Side-chain changes in a minibinder against a viral head decoration protein

A histidine stood on one strand of the binding site, with aromatic and aliphatic side chains spread over the surrounding strands and loops. The site belonged to a viral head decoration protein, the target of a 94-residue helical minibinder.

Target sequence: MNGHTPFAGNVDLGTYSPVHLFAGSADIVTDHFPVGANLAQYQVFAVNAAGAAVPHDPTASDGTEKAVGITLYAVTQSAGGNVAGYIGGDFNHEVLVWHSSLDTLAKRKAAFLRTNIAIKSLL

Starting binder: QTISKNIINILKFIVKPLLDDAKAKKKKNGEDGDKDLKVLEKILKKAEEGDEGDAEEIIELIKEFLKKNGIENADNIIKFLEDLWEEFKEKEKQ

The two are predicted to dock like this:
Amino acid sequence: MNGHTPFAGNVDLGTYSPVHLFAGSADIVTDHFPVGANLAQYQVFAVNAAGAAVPHDPTASDGTEKAVGITLYAVTQSAGGNVAGYIGGDFNHEVLVWHSSLDTLAKRKAAFLRTNIAIKSLL
Amino acid sequence: QTISKNIINILKFIVKPLLDDAKAKKKKNGEDGDKDLKVLEKILKKAEEGDEGDAEEIIELIKEFLKKNGIENADNIIKFLEDLWEEFKEKEKQ
């Protein structure tokens, strides 16, 4: 899966840039969610019927088509417990992990339209 | 800057599940949970009493705890904390 910024700190034009998650000045809001599946760092996630975080799937019809947040770190489901997720703030879409159908900024913005998350490009 | 204003709250938020686990261990095993609980309460107190200038120290304490205690997903949380610190340092230069 190659749907995220492939090279943190790597720039083609000879400049150095760390991976930048935060793309604005909106207040950051976080919450905890039970782990419902393996999740990557900065995974765009939804919440299933049990209230647990799973990868966002915009093709679903069971509620998991509604993006809820972005994970802070990667987790495995076998560990159990909770994961921390951002549910508010301004984020650089290029470092997030998206469902493969959400391959443009416009689609990514639309996924979070009714949330307190704003999806932006730093460039 | 958003990250400067929020870094302490993010760190407290990372510590909370660790603290909840330590409380559960104290109920079950006593001594092991009590030791972890005391360390995490110290970290949380430092975050509550401090400001953004304390962020580096708090991050290092959390990383040390994660490394020493065999915490599930510790490497992933440590990577996040390092990324958070690097972005915070970058914003503080502005």
């Amino acid at each position: 899966m190659n749907g995220h910024t492939p090279f943190a700190g790597n720039v083609d034009l000879g400049t150095y840039s760390p991976v930048h998650l935060f793309a604005g000045s909106a207040d950051i809001v976080t919450d905890h969610f039970p782990v419902g599946a393996n999740l990557a760092q900065y995974q765009v996630f939804a919440v299933n019927a049990a209230g647990a975080a799973v990868p966002h799937d915009p093709t679903a019809s069971d509620g998991t088509e509604k993006a809820v947040g972005i994970t802070l770190y990667a987790v495995t489901q076998s560990a159990g417990g909770n994961v921390a997720g951002y549910i508010g703030g301004d984020f650089n879409h290029e470092v997030l992990v998206w469902h493969s159908s959400l391959d443009t900024l416009a689609k990514r913005k639309a996924a979070f339209l009714r949330t307190n998350i704003a999806i932006k490009s730093l460039l | 800057q958003t990250i400067s204003k929020n870094i302490i709250n993010i760190l407290k938020f990372i510590v909370k599940p660790l603290l909840d686990d330590a409380k559960a261990k104290k109920k079950k095993n006593g001594e092991d949970g009590d030791k972890d609980l005391k360390v995490l309460e110290k970290i949380l107190k430092k975050a509550e009493e401090g400001d953004e200038g304390d962020a580096e120290e708090i991050i290092e304490l959390i990383k040390e705890f994660l490394k020493k205690n065999g915490i599930e997903n510790a490497d992933n949380i440590i990577k996040f904390l390092e990324d958070l610190w690097e972005e915070f340092k970058e914003k503080e230069k502005q």

All structures and binding effects described here came from prediction, and none from measurement.

At the start, binder helix 1 lay along the target from F22 to H32. Helix 4 met target H20 to F22, Q41 and L72 to A74, and the loop before it reached target V75 and A79. A script made each variant from the parent, meaning the best design so far, and changes were kept only when the prediction improved.

Variant 1. In F13L/N73I/L84M/K91V, binder F13 had rested on target T30, D31, H32 and A84, N73 on target V75, and L84 on target F22, which K91 grazed. Relative to the parent, the changes made a poorer predicted binder. L13 kept the same partners and I73 added target Y73, but M84 and V91 left target F22. Uncovering that ring may have contributed.

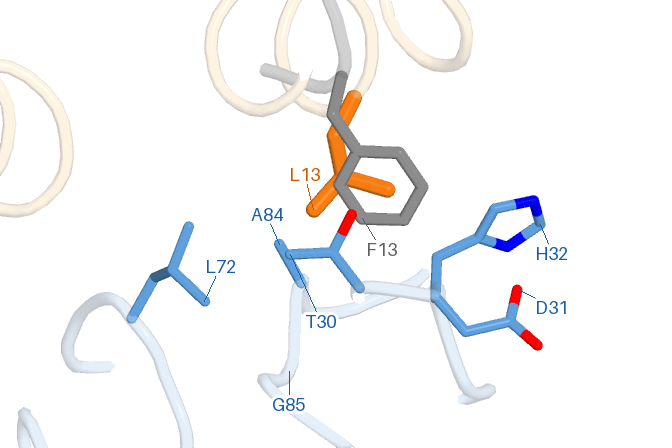
F13L beside target T30, D31, H32 and A84, with the old side chain gray, the new one orange and target residues blue. Only one of the repeated predictions is pictured each time, with dashes for its possible hydrogen bonds; the text counts only contacts that most of the models share.

Variant 2. E72S/N73W altered the binder loop, where E72 had leaned on target A79 and N73 on target V75. The computed verdict for binding was impairment. W73 spread over target V75, T76 and A79, while S72 made no lasting contact. The larger ring may have fitted poorly, or failed to make up for the lost glutamate.

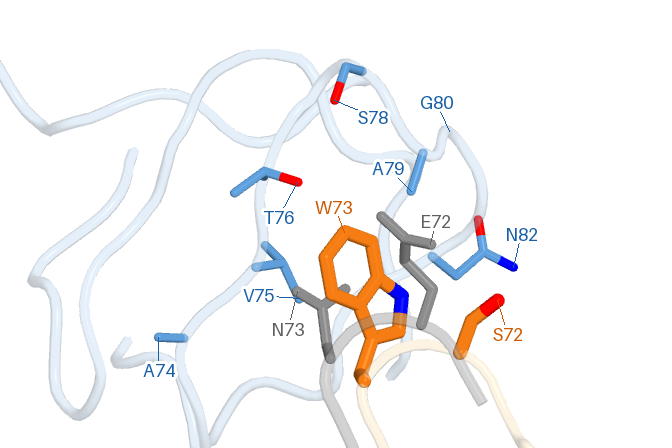
E72S/N73W with target V75, T76 and A79.

Variant 3. D83I replaced a helix 4 aspartate that had brushed target Q41 and Y42. Set against the parent, its predicted binding was inferior. I83 stayed just as peripheral, and binder K79 lost its hydrogen bond to target Q41. A branched hydrophobic side chain probably suited this polar edge less well.

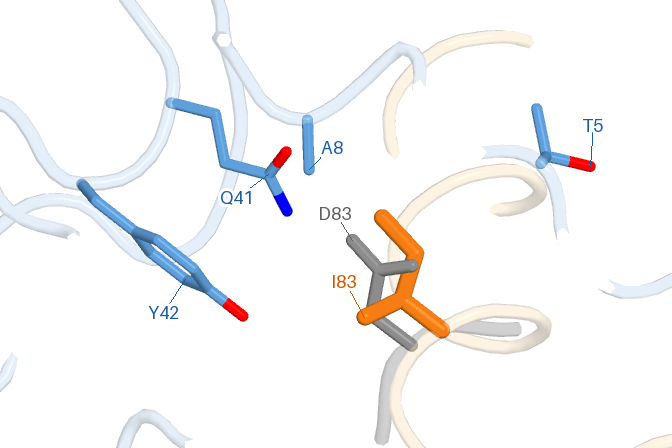
D83I near target Q41 and Y42.

Variant 4. N73Y changed the loop asparagine that had touched target V75. Judged against the parent, the modelled hold was firmer, and this variant became the parent. Binder Y73 lay against target Y73, V75 and A79 and hydrogen-bonded to the backbone of target T76 and G80. Binder N6 also gained a bond to the target I28 backbone. Tyrosine plausibly offered a well-sized ring with a polar tip suited to this target loop.

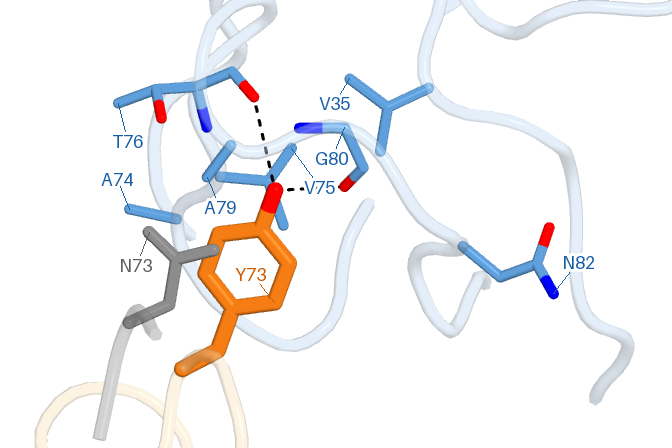
N73Y among target V75, T76, A79 and G80.

Variant 5. G33L fell in helix 2, where the glycine had no stable contact with the target. The change made a poorer predicted binder than the parent. L33 also stayed clear, although binder I10 gained target Y86 and binder F80 gained target Y42. The contacts did not explain the result.

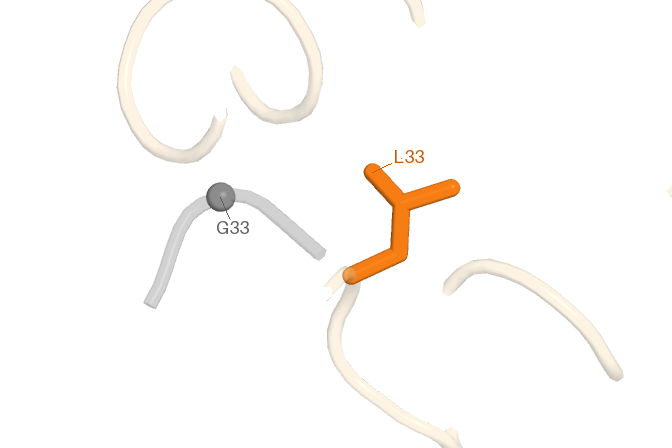
G33L, with the old binder laid onto the new pose and no target residue close enough to draw.

Variant 6. Q1S changed the binder's first residue, which had no regular target partner. The predicted verdict was essentially no change, and the parent stayed. S1 was equally detached. Binder N6 lost its bond to target I28, I10 left that residue and E90 left target H20, apparently at little cost.

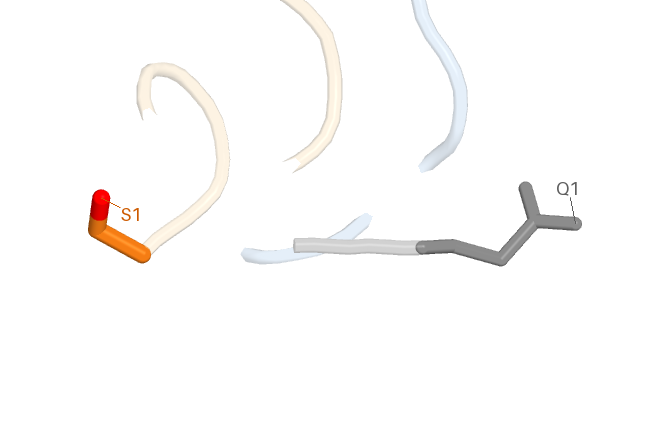
Q1S, with the old binder overlaid on the new pose and no target residue in drawing range.

Variant 7. T2N/G53K changed residues in helices 1 and 3, neither of which steadily touched the target in this parent. In comparison, predicted binding was far inferior. N2 met target S25 and bonded to the target A26 backbone, while K53 stayed off the interface. These contacts did not account for so large a loss.

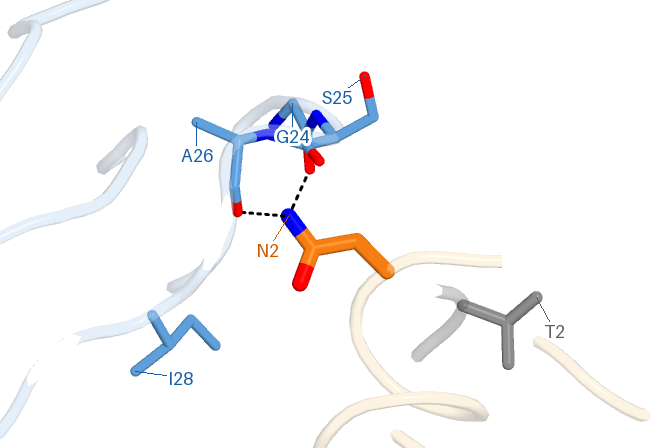
T2N near target G24, S25, A26 and I28, with the old binder laid onto the new pose.

Variant 8. I77W/F80E changed helix 4, where I77 had sat against target Y73 and F80 against target L72. The computed hold was far looser than the parent's. The variant could not be placed reliably on the target. Crowding by tryptophan or a charge on a hydrophobic patch could each have been responsible.

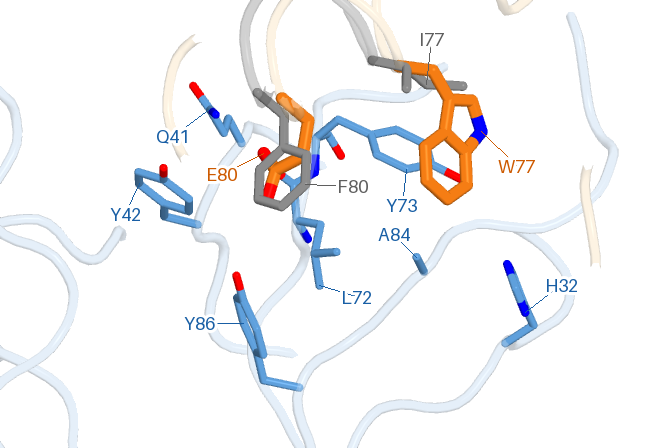
I77W/F80E laid onto the earlier design's pose, with target Y42, L72, Y73 and Y86.

Variant 9. F13Y added a hydroxyl to the helix 1 ring that had covered target T30, D31, H32 and A84. Relative to the parent, it made a far poorer predicted binder. The binder shifted, Y13 kept only target T30 and D31, and binder Y73 lost its bond to target G80. The strand surface probably lacked room for a longer rigid side chain.

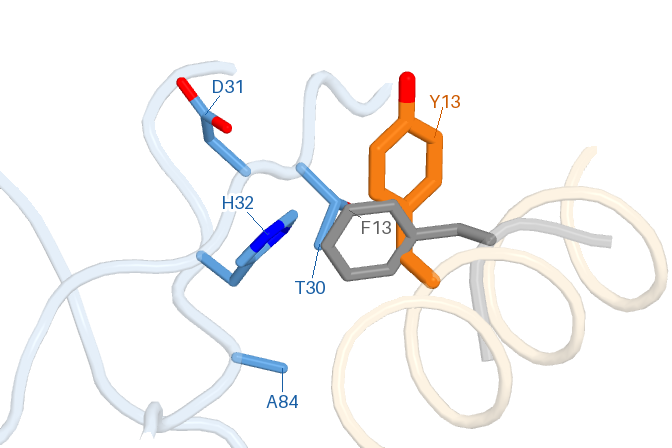
F13Y against target T30, D31, H32 and A84.

Variant 10. In Q1H/F13L/E72G/Y73F, binder Q1 had been free, F13 had covered the strands around target H32, E72 had grazed target A79, and Y73 had bonded to target T76 and G80. The computed verdict was severe impairment. F73 still lay on the target loop but lacked those bonds, L13 lost target D31, and H1 and G72 found no partner. Reduced packing, the missing hydroxyl and a floppier loop were all possible causes.

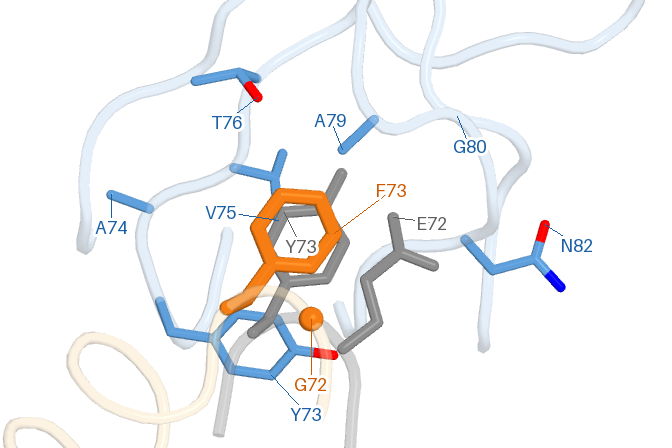
E72G/Y73F with target V75, T76, A79 and G80.

Variant 11. K79S/F80D/L84M/E87D replaced helix 4 residues that had engaged target Q41, L72, F22 and the H20 to F22 loop, respectively. Set against the parent, predicted binding was far inferior. The binder moved, with D80 hydrogen-bonding to target Y42 and Y86, M84 touching target F22 and I28, and D87 scarcely reaching target F22. The new polar bonds apparently could not replace the lost aromatic packing and backbone bonds.

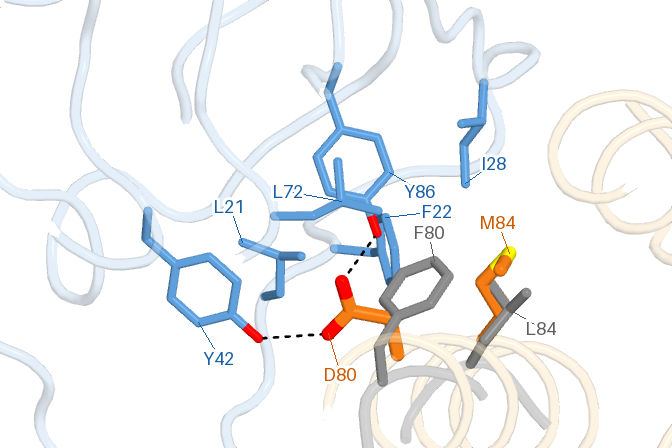
F80D/L84M near target F22, I28, Y42, L72 and Y86, with the old binder laid onto the new pose.

Variant 12. In P17T/E72A, P17 of helix 1 had rested on target H32 and E72 had skimmed target A79. The modelled hold was looser than the parent's. T17 kept target H32, while A72 lost touch with the target. These small differences did not clearly explain the decline.

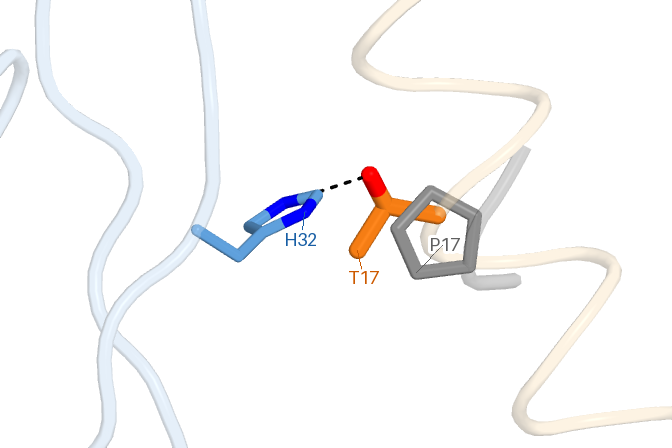
P17T beside target H32.

Variant 13. In N6S/E72V/I77V/L84M, binder N6 had bonded to the target I28 backbone, E72 had grazed target A79, and I77 and L84 had lain on target Y73 and F22. The changes made a far poorer predicted binder. S6 touched target I28 without the bond, V72 and V77 kept their partners, and M84 hardly met target F22. Binder Y73 also lost its bond to target T76. Several small losses may have added up.

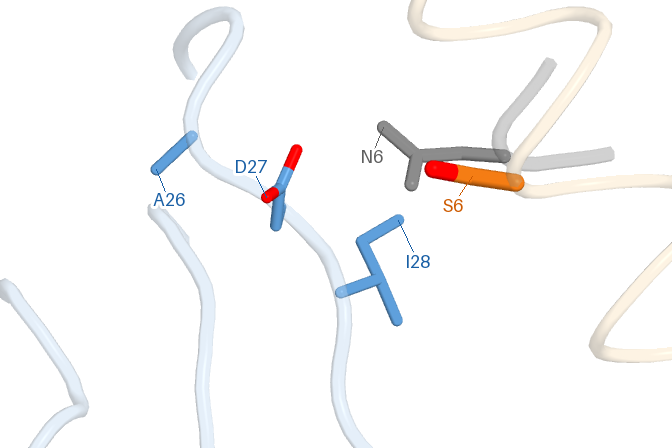
N6S with target A26, D27 and I28.

Variant 14. In Q1W/E82Q/E87L/E90D, binder Q1 and E82 had been outside the interface, E87 had bonded to the backbone of target L21 and F22, and E90 had touched target H20. The predicted verdict was severe impairment. No dependable binding arrangement emerged. Leucine's side chain cannot accept hydrogen bonds, which made E87L a plausible cause, though it was not tested alone.

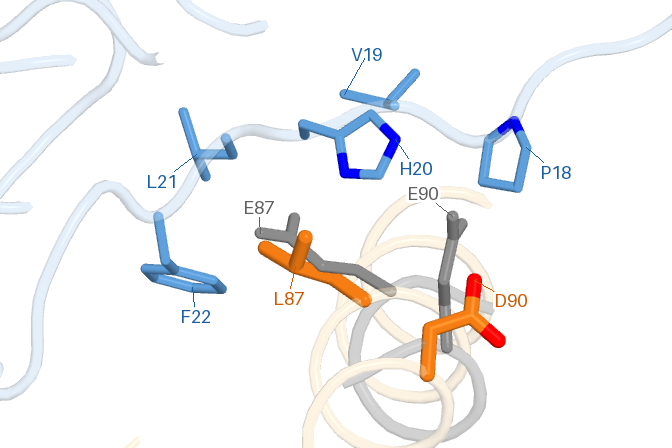
E87L/E90D laid onto the earlier design's pose, with target H20, L21 and F22.

Variant 15. F13E/P17T changed helix 1 residues that had both touched target H32, with F13 also covering target T30, D31 and A84. Set against the parent, predicted binding was superior, and both changes were kept. E13 hydrogen-bonded to target T30 and to the side chain and backbone of target H32, despite the like charge of target D31 nearby. T17 added target N82 and V83, and binder D20 bonded to target H32, although binder Y73 lost its backbone bonds. A polar network seemed to suit these strands, but neither change was isolated.

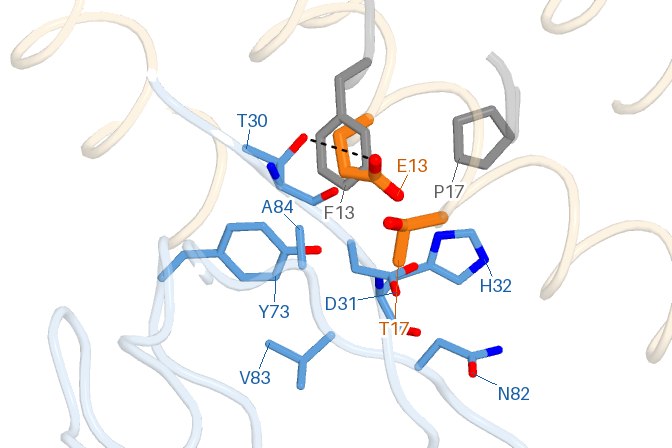
F13E/P17T with target T30, D31, H32, N82 and V83.

Variant 16. N6K/D20H replaced helix 1 residues bonded to the target I28 backbone and target H32, respectively. The computed hold was neither clearly firmer nor looser, so the parent stayed. K6 bonded to the backbone of target S25 and A26, and binder H20 to target N82. The new bonds probably offset those given up.

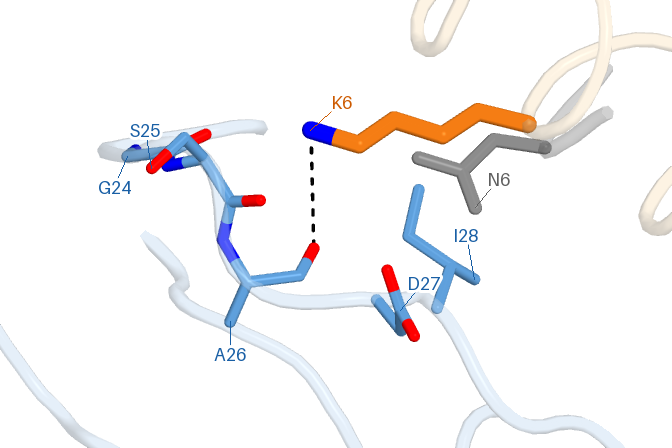
N6K beside target S25, A26, D27 and I28.

Variant 17. Q1S was tried on the newer parent, where Q1 again had no lasting target contact. It made an equivalent predicted binder and was not kept. S1 remained free while binder T2 picked up target I28, consistent with a first residue that mattered little.

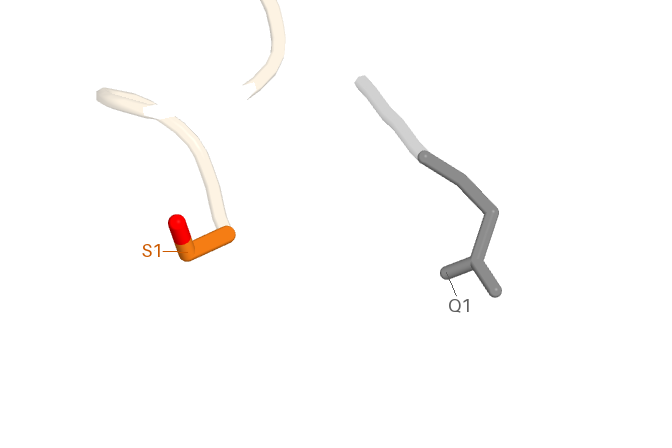
Q1S, with the old binder laid onto the new pose and no target residue near enough to show.

Variant 18. In Q1S/I3L/N9K/K91Q, binder N9 had grazed target T30, and the others had no persistent contact. The computed verdict was improvement, and all the changes were carried forward. K9 formed a salt bridge with target D27 and bonded to the target I28 backbone. L3 settled on target F22, Q91 brushed it, and binder D83 gained a bond to target Q41. Charge pairing and better cover of the ring plausibly helped, though only Q1S had been tried alone, without effect.

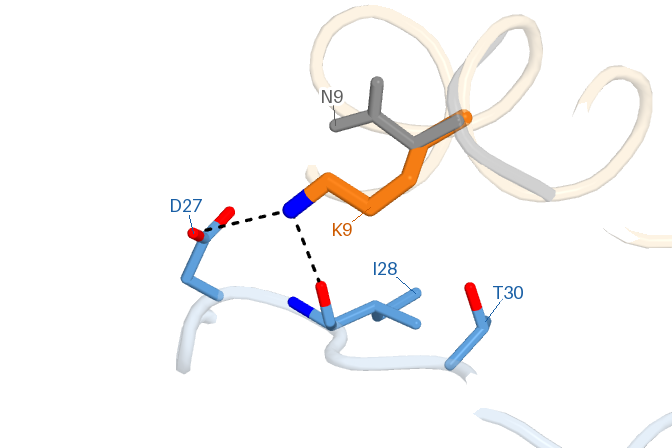
N9K with target D27, I28 and T30.

Variant 19. K16E reversed the charge of a helix 1 residue that had only skimmed target H32. Its predicted binding was indistinguishable from the parent's, and the parent stayed. E16 made the same marginal contact, probably too slight for its charge to matter.

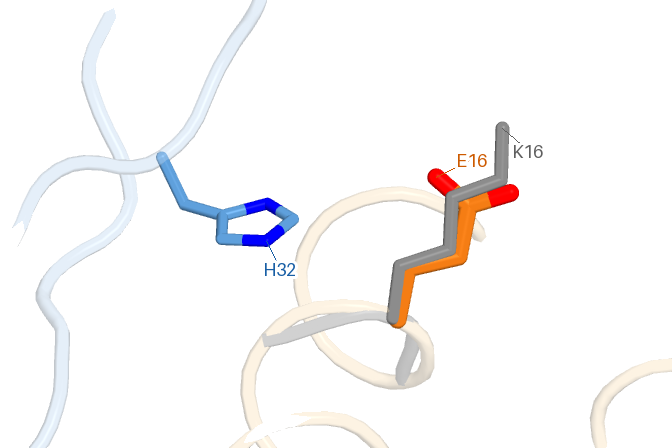
K16E near target H32.

The best design was variant 18, predicted to bind far better than the start and carrying Q1S/I3L/N9K/F13E/P17T/N73Y/K91Q.

Final binder: STLSKNIIKILKEIVKTLLDDAKAKKKKNGEDGDKDLKVLEKILKKAEEGDEGDAEEIIELIKEFLKKNGIEYADNIIKFLEDLWEEFKEQEKQ

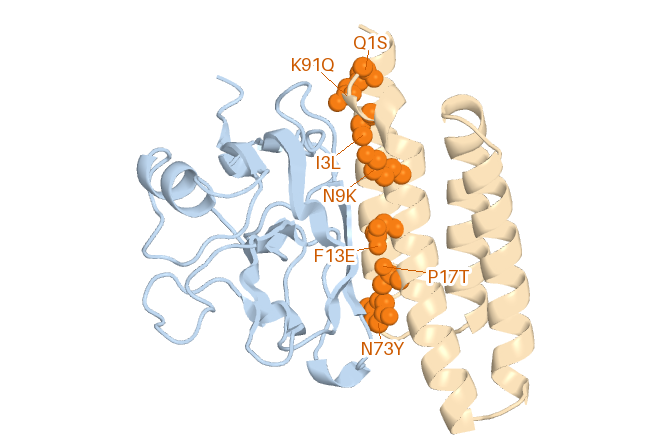
The whole final complex, with the target pale blue, the binder pale orange and side chains that differ from the start as orange spheres.

The predictions favored a helix 1 that offered polar partners to the target's strands and exposed backbone. Binder N6 and K9 bonded to the target I28 backbone, K9 paired with target D27, and E13, T17 and D20 gathered around target H32. In the binder loop they favored tyrosine at 73, against target V75 and A79, the only change that improved predicted binding on its own.

They also favored hydrophobic side chains over the target's nonpolar patches: binder L3 and L84 on target F22, I77 on target Y73, and I10, I14 and F80 across target I28, L72 and Y86. Around these, binder E87 held the backbone of target L21 and F22, and polar K79 and D83 met target Q41. They disfavored tyrosine at binder position 13, isoleucine at 83 and leucine at 33. On the weaker evidence of combined changes, they also disfavored an acid at 80, methionine at 84, and a shorter or nonpolar residue at 87.